# Mutating a minibinder against a DUF4625 protein

The target is a DUF4625 domain-containing protein from a Chitinophagaceae bacterium.

Target sequence: MKRITSLSIAALLSCAACTKHPGDALEPATAEATLVFAQPLAGAVYQRGDSVRIAATAIAPATIHGYDVEIHAVGDTTRLFYTHVHDHNDTLLVRQAWADTLSTARNLEVQVTLVLDHEGTQLKRSVAFRSE

Starting binder: NEELDIIEDIAKRIINIIARILLRYLRRRRRRSGGESARRDKIIVYSILPALYAIYFAIVDILDELRQQQQ

A model of the two together, with the target as the first chain:
Amino acid sequence: MKRITSLSIAALLSCAACTKHPGDALEPATAEATLVFAQPLAGAVYQRGDSVRIAATAIAPATIHGYDVEIHAVGDTTRLFYTHVHDHNDTLLVRQAWADTLSTARNLEVQVTLVLDHEGTQLKRSVAFRSE
Amino acid sequence: NEELDIIEDIAKRIINIIARILLRYLRRRRRRSGGESARRDKIIVYSILPALYAIYFAIVDILDELRQQQQ
């Protein structure tokens, strides 16, 4: 009798179904946090040589463990600006400034990444703007 | 420029005090109710706080413009 073979097949199917414990996978910590940019405004245009202010408000029900700010050109992975700020609070003000040292006009994106816990949970938000 | 720095600091302090009051209110609300009413209050507070800090950022922009005109 080949009962063992049938149980092995059922176990494989059960493991595939068990990988989707919906409660744990469908409720990420990011659903409880918010990150709102005040500057730059989406589609804002700056002149080369300007200081571009990055201003945003982060609020979470638990302590935020810091944030990253990155600027890059759209479609490019080169970091034109990067900083990491260690700060532990449930309300953080993101305040950074980037000296626009570009030699040519570019479409740009600023990305802020909140560190929401010690386990690597993150919230990322981006705003597109332009340097001319 | 010392006067502009004091104004900026006062504005930041006032908005932080308001934020603490709203967050403390929200925590009390969650402990007592915990239902749909508490969730609605959370949405309202989490919408108001970024707007308050946006006012602070606008004040800083105005102050920075004034600082540059004084140079």

All structures and binding outcomes here are computed predictions, and none has been measured.

## R27K

Q: What follows when lysine replaces Arg27 in the binder's first helix?

A: R27K is predicted to bind better and becomes the baseline. Both positively charged side chains form a salt bridge with target Asp90, so the contacts leave the gain unexplained.

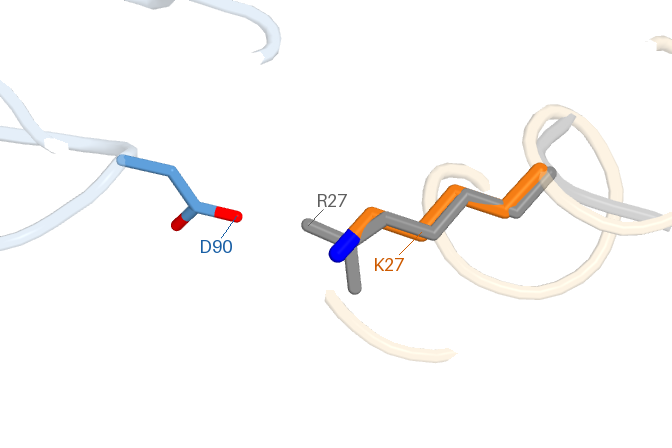
R27K beside target Asp90, with the old side chain gray, the new one orange and the target blue. Throughout, dashed lines are the polar contacts of just the one model drawn; only those that persist from model to model count as bonds in the text.

## D61N

Q: How does neutralizing Asp61 in the binder's second helix affect the design?

A: D61N is expected to be a much weaker binder. The aspartate hydrogen-bonds to target Gln39 and pairs with target Arg53, whereas the variant cannot be placed reliably. Asparagine is similar in size, suggesting that the charge matters.

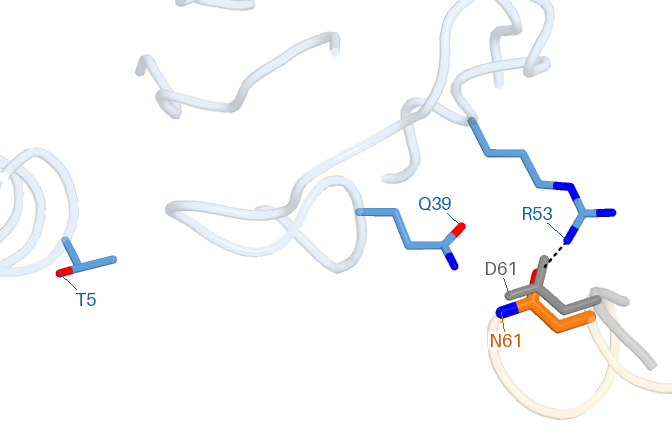
D61N with target Thr5, Gln39 and Arg53.

## L23F

Q: What if the binder's first-helix Leu23 becomes phenylalanine?

A: L23F underperforms badly in silico. Leucine only grazes target Ile59, Asp90 and Thr91. The variant's placement is uncertain, but there may be too little room for a rigid ring.

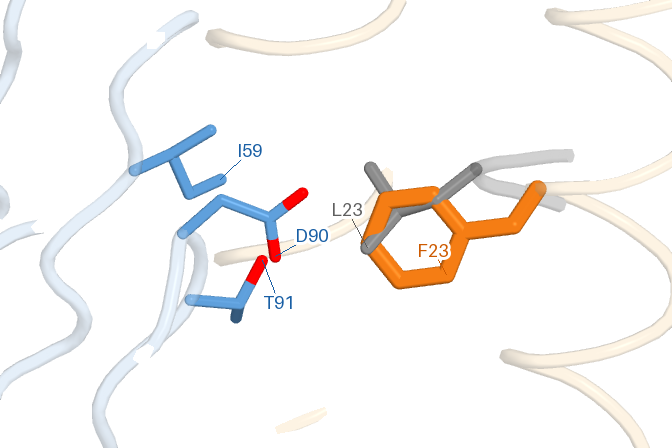
L23F with target Ile59, Asp90 and Thr91.

## F57Y

Q: What does adding a hydroxyl to the binder's second-helix Phe57 do?

A: F57Y is far less likely to bind, by the model, and has no dependable pose. Phenylalanine rests against target Ala38, Ala55, Ala56 and Leu93, a nonpolar patch where burying a hydroxyl is probably costly.

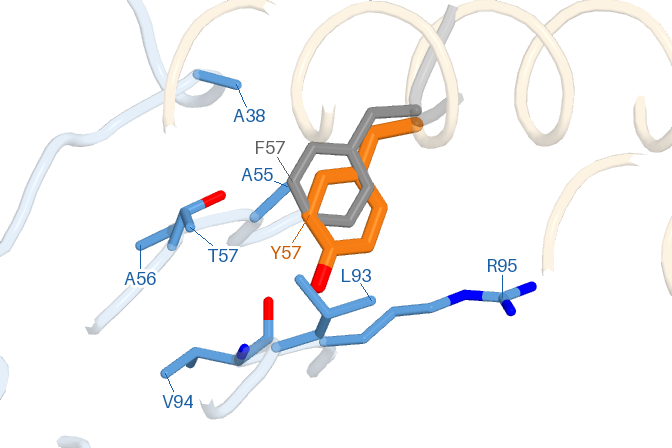
F57Y among target residues including Ala38, Ala55, Ala56 and Leu93.

## Y46D

Q: How does aspartate fare in place of the binder's second-helix Tyr46?

A: Y46D is predicted to bind far worse. The tyrosine covers target Thr34 and Ile59, which a short, charged side chain presumably cannot do. No convincing complex emerges.

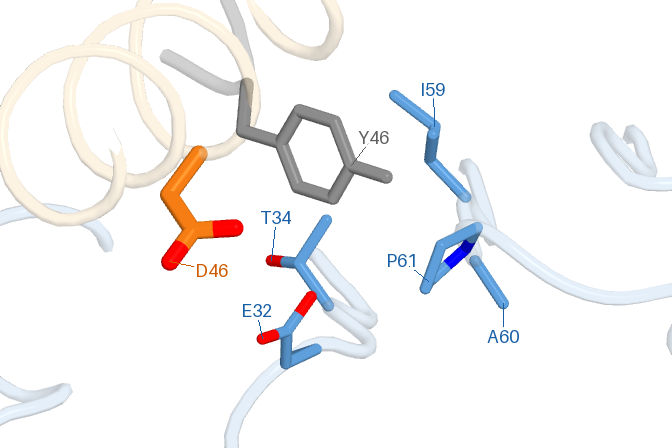
Y46D near target Glu32, Thr34 and Ile59.

## R20K, K42R and D61N

Q: What if the binder's Arg20 and Lys42 trade side chains while Asp61 becomes asparagine?

A: The variant underperforms in silico, with an unresolved pose. In the baseline, these residues form salt bridges with target Asp90, Glu32 and Arg53, respectively. D61N is the likely liability, since it alone removes a charge and it hurts in isolation.

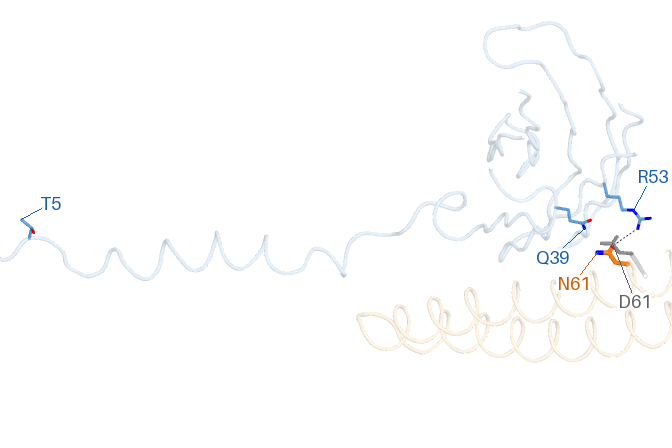
D61N alongside target Thr5, Gln39 and Arg53.

## R30V, F57M and D64N

Q: What comes of valine at binder position 30, methionine at 57 and asparagine at 64?

A: A much weaker binder is expected. Binder Arg30 and Asp64 pair with target Glu32 and Arg53, respectively, while Phe57 covers the nonpolar patch. Losing either charge or the ring could be responsible, and the variant's pose is too doubtful to help decide.

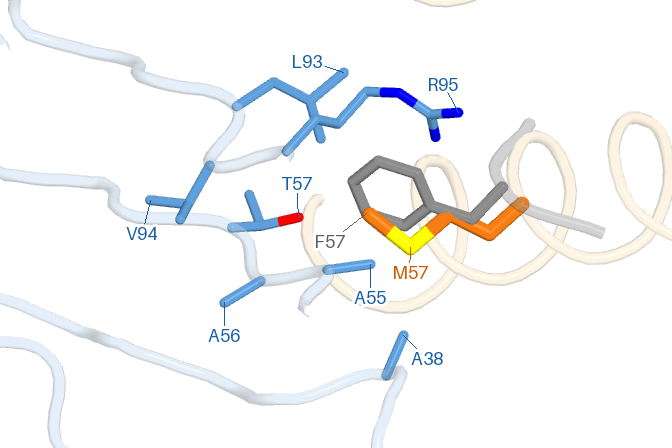
F57M near target Ala38, Ala55, Ala56 and Leu93.

## K27G

Q: What happens when the binder's Lys27 becomes glycine?

A: K27G is predicted to bind far worse and finds no clear placement. Glycine cannot keep the salt bridge to target Asp90 and may also loosen the helix. The baseline still carries only R27K.

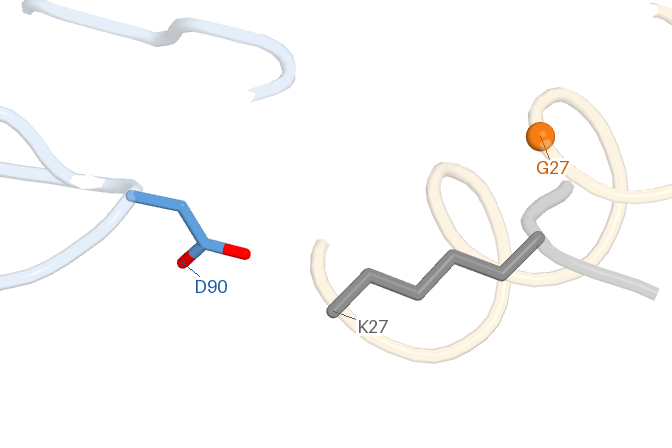
K27G beside target Asp90.

## R20K, L26Y and V60A

Q: How does the binder respond to Lys20 and Tyr26 in its first helix, plus Ala60 in its second?

A: This variant outperforms in silico, and all three mutations join the baseline. Lys20 keeps arginine's salt bridge to target Asp90 but hydrogen-bonds to target Asn89 instead of Thr91. Tyr26 hydrogen-bonds to target Glu32, where leucine had no lasting contact. Ala60, like valine, touches target Arg95, and it adds a backbone hydrogen bond there.

Binder Leu23 and Lys27 gain contacts with target Asp90 and Pro61, while binder Glu8 and Lys42 lose salt bridges to target Arg95 and Glu32. No single mutation can be credited.

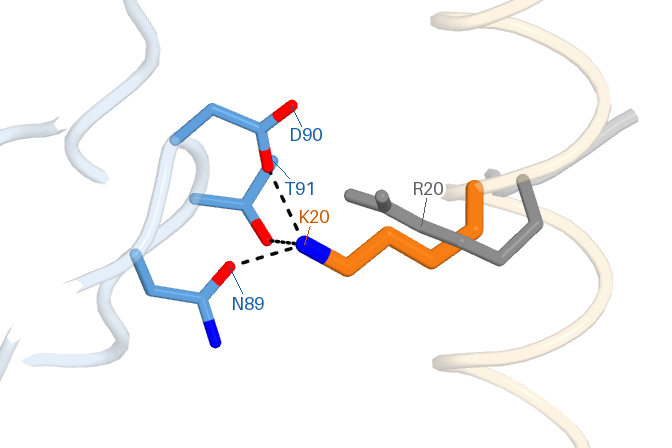
R20K with target Asn89, Asp90 and Thr91.

## K20H

Q: What is the effect of histidine in place of the binder's Lys20?

A: K20H is less likely to bind, by the model. Lysine's links to target Asn89 and Asp90 disappear, probably because histidine is shorter and mostly uncharged. Binder Tyr26 also loses its hydrogen bond to target Glu32.

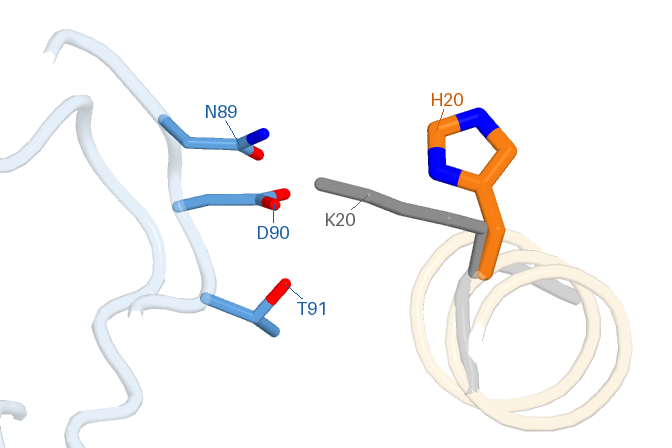
K20H with target Asn89, Asp90 and Thr91.

## Y26K, F57Y and D64W

Q: What results from lysine at binder position 26, tyrosine at 57 and tryptophan at 64?

A: Predicted binding is far worse, and the pose is unreliable. In the baseline, Tyr26 bonds to target Glu32, Phe57 covers the nonpolar patch, and Asp64 pairs with target Arg53 and Arg95. F57Y may be enough to explain the drop, given its effect alone.

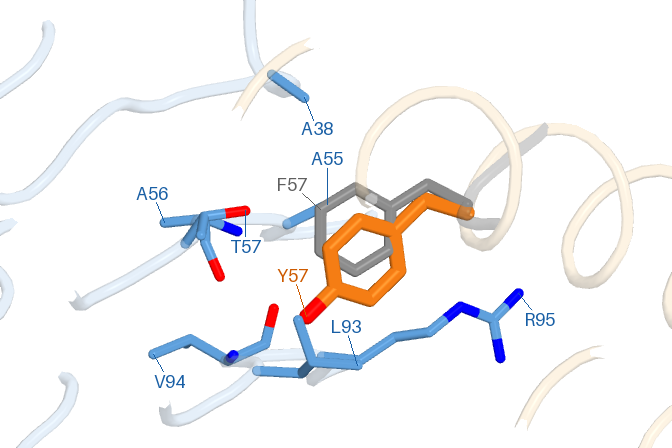
F57Y near target Ala38, Ala55, Ala56, Leu93 and Arg95.

## L23V

Q: What if the binder's Leu23 becomes the smaller valine?

A: L23V is expected to be a much weaker binder, with no trustworthy placement. Leucine now lies against target Ile59 and Asp90. Valine has less reach and suits helices less well; taken with L23F, this suggests that leucine's particular shape matters.

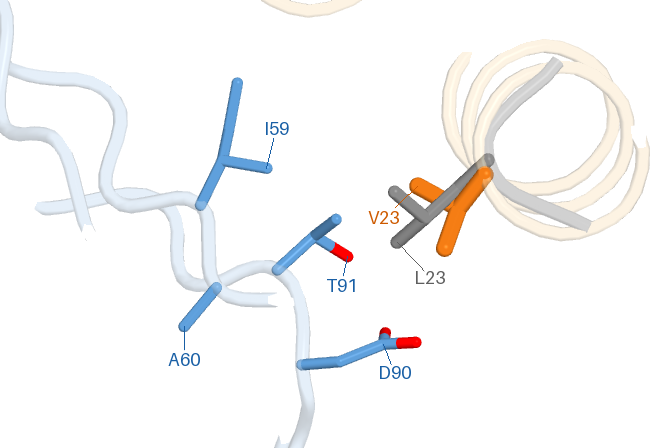
L23V with target Ile59, Ala60, Asp90 and Thr91.

## Y26H, R30K and K42N

Q: What happens when binder Tyr26, Arg30 and Lys42 become histidine, lysine and asparagine?

A: The variant performs about the same in silico, so the baseline stays. All three original residues contact target Glu32; afterward only Lys30 does, keeping the salt bridge. The pose shifts: binder Val45 meets target Thr34, while binder Tyr46 and Pro50 leave target Ile59. The contacts do not show why these losses cost so little.

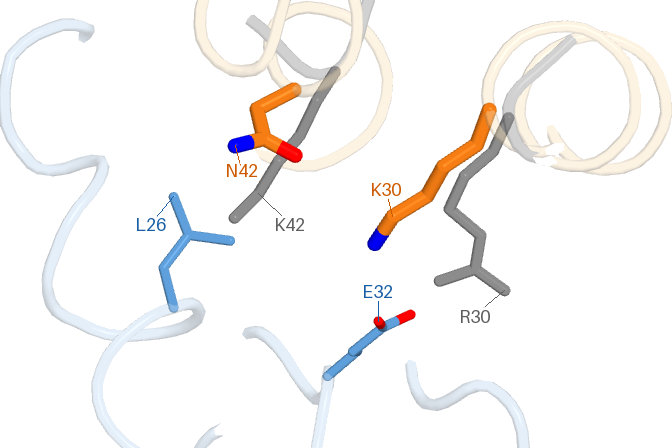
R30K and K42N with target Leu26 and Glu32.

## E65D

Q: What does shortening the binder's second-helix Glu65 to aspartate do?

A: E65D is predicted to bind far better and enters the baseline. Glutamate has no stable partner, but aspartate forms a salt bridge with target Arg53, which binder Asp64 gives up. The shorter side chain may position its charge more suitably. Binder Arg30 also gains a hydrogen bond to the backbone of target Glu27.

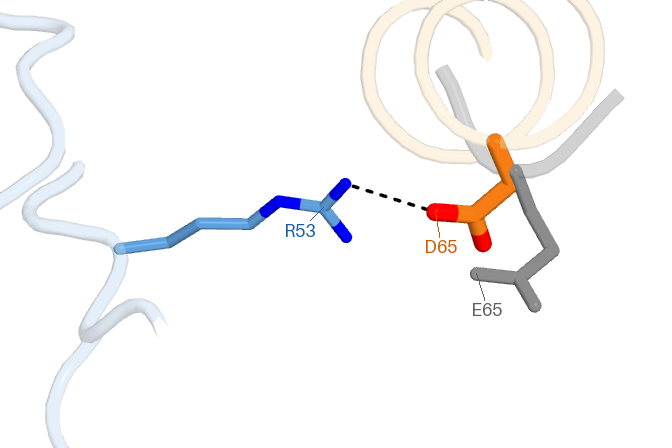
E65D beside target Arg53.

## K42H

Q: How does histidine fare in place of the binder's second-helix Lys42?

A: K42H underperforms sharply in silico. Lysine leans on target Glu32, while histidine makes no sustained contact. Binder Tyr26 and Arg30 lose interactions with that glutamate too, and Arg30 releases the backbone of target Glu27. Since an earlier variant containing K42N held level, this wider disruption may matter more than losing lysine itself.

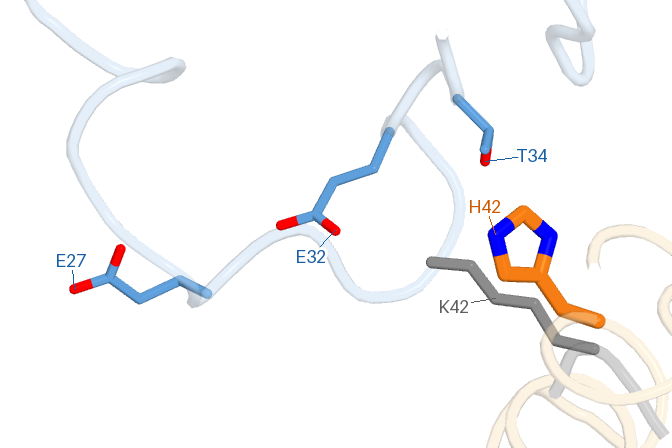
K42H with target Glu27, Glu32 and Thr34.

## K27L, A60S and D64P

Q: What follows from leucine at binder position 27, serine at 60 and proline at 64?

A: By the model, this variant is far less likely to bind, and its placement is unclear. Baseline Lys27 engages target Pro61 and Asp90, while binder Ala60 and Asp64 contact target Arg95. Lost charges and proline's tendency to break helices are plausible causes that cannot be separated here.

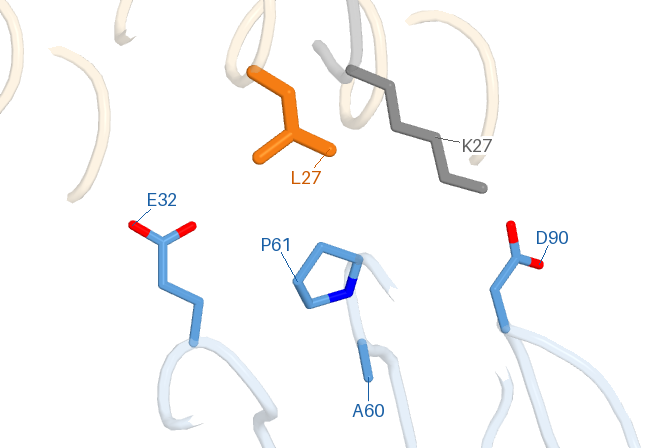
K27L with target Glu32, Ala60, Pro61 and Asp90.

## R29V and L49I

Q: What if the binder's first-helix Arg29 becomes valine and its second-helix Leu49 becomes isoleucine?

A: The result is expected to be a stronger binder, and both mutations are kept. Position 29 has no persistent target contact either way, and Ile49 meets target Ile59 as leucine did. Elsewhere, binder Lys12 reaches target Leu93, binder Pro50 touches target Thr57, and binder Lys42 regains its salt bridge to target Glu32, though binder Lys20 loses a hydrogen bond to target Thr91. The benefit may be indirect, and neither mutation is tested alone.

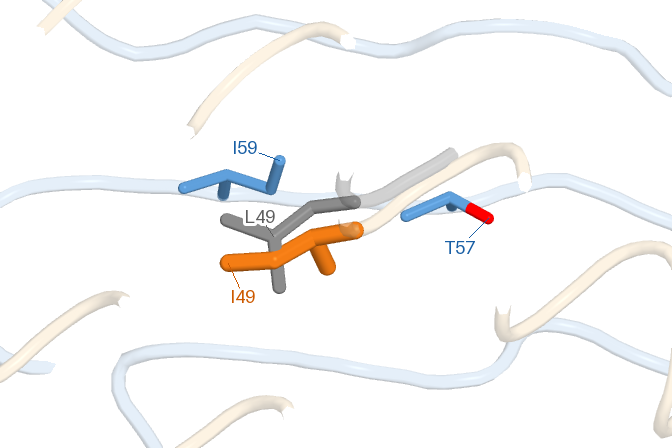
L49I with target Thr57 and Ile59.

## L23I and K27V

Q: How do isoleucine at binder position 23 and valine at 27 affect the design?

A: The pair is predicted to bind far worse. Ile23 keeps leucine's contacts and adds target Pro61 and Thr91. Val27 still touches target Pro61 but cannot pair with Asp90, and binder Arg30 loses hold of target Leu26, Glu27 and Pro61. These losses, perhaps with helix strain from β-branched side chains, seem to outweigh the added packing.

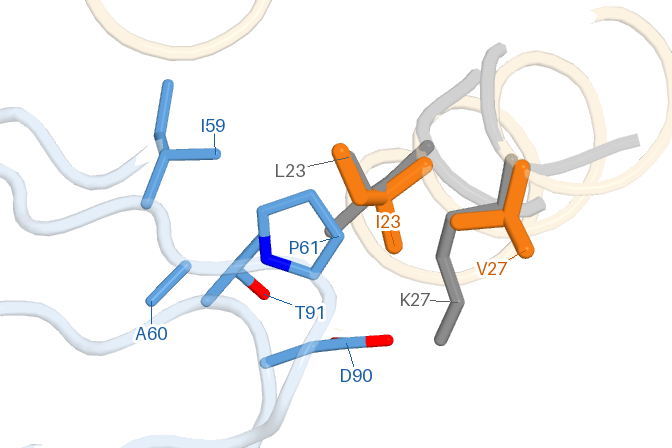
L23I and K27V near target Ile59, Pro61, Asp90 and Thr91.

## R30E

Q: What does reversing the charge of the binder's first-helix Arg30 do?

A: R30E underperforms in silico. Arginine contacts target Leu26, Pro61 and the Glu27 backbone, and pairs with target Glu32. Glutamate instead sets a negative charge near Glu32, probably repelling it. Binder Tyr26 and Lys42 lose their contacts there too, although binder Lys27 gains a hydrogen bond to the backbone of target Pro61.

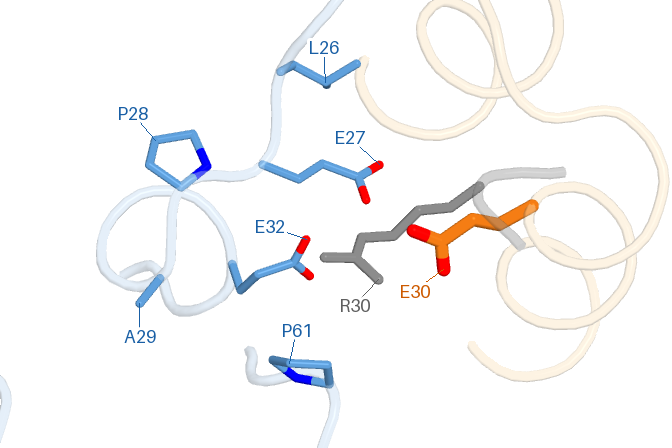
R30E near target Leu26, Glu27, Glu32 and Pro61.

## R20K, L26Y, R27K, R29V, L49I, V60A and E65D together

The best design carries these mutations. It is predicted to bind far better than the starting binder, with a confidently modelled interface.

Final binder: NEELDIIEDIAKRIINIIAKILLRYYKRVRRRSGGESARRDKIIVYSIIPALYAIYFAIADILDDLRQQQQ

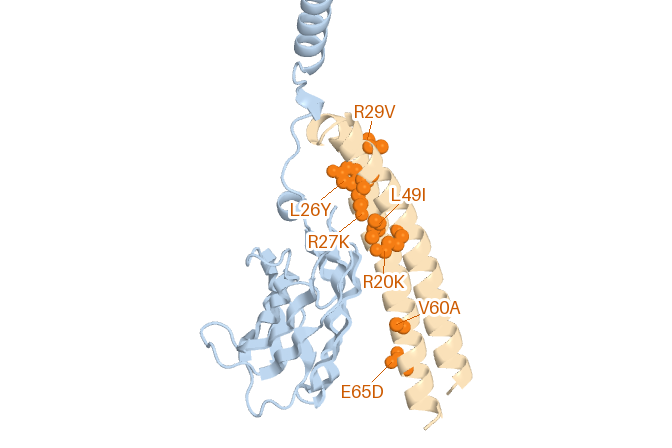
The final complex, with the target pale blue, the binder pale orange and the mutated side chains as orange spheres.

The predictions favor a nonpolar center flanked by complementary charges. In the center, binder Phe57 covers target Ala38, Ala55, Ala56 and Leu93, and binder Leu23, Tyr46, Ile49 and Pro50 gather around target Ile59. Binder Tyr53 and Tyr56 also touch target Leu93, though no variant tests them.

On one flank, the model prefers long, positive side chains: binder Lys20 and Lys27 facing target Asp90, and binder Arg30 and Lys42, joined by a hydrogen bond from Tyr26, facing target Glu32. On the other, it prefers aspartates at binder positions 61, 64 and 65 opposite target Arg53 and Arg95, with the clearest evidence for 61 and 65.

The predictions argue against adding a hydroxyl to binder Phe57, resizing Leu23, putting an acid at 30 or 46, using histidine at 20 or 42, and removing the charge at 27 or 61.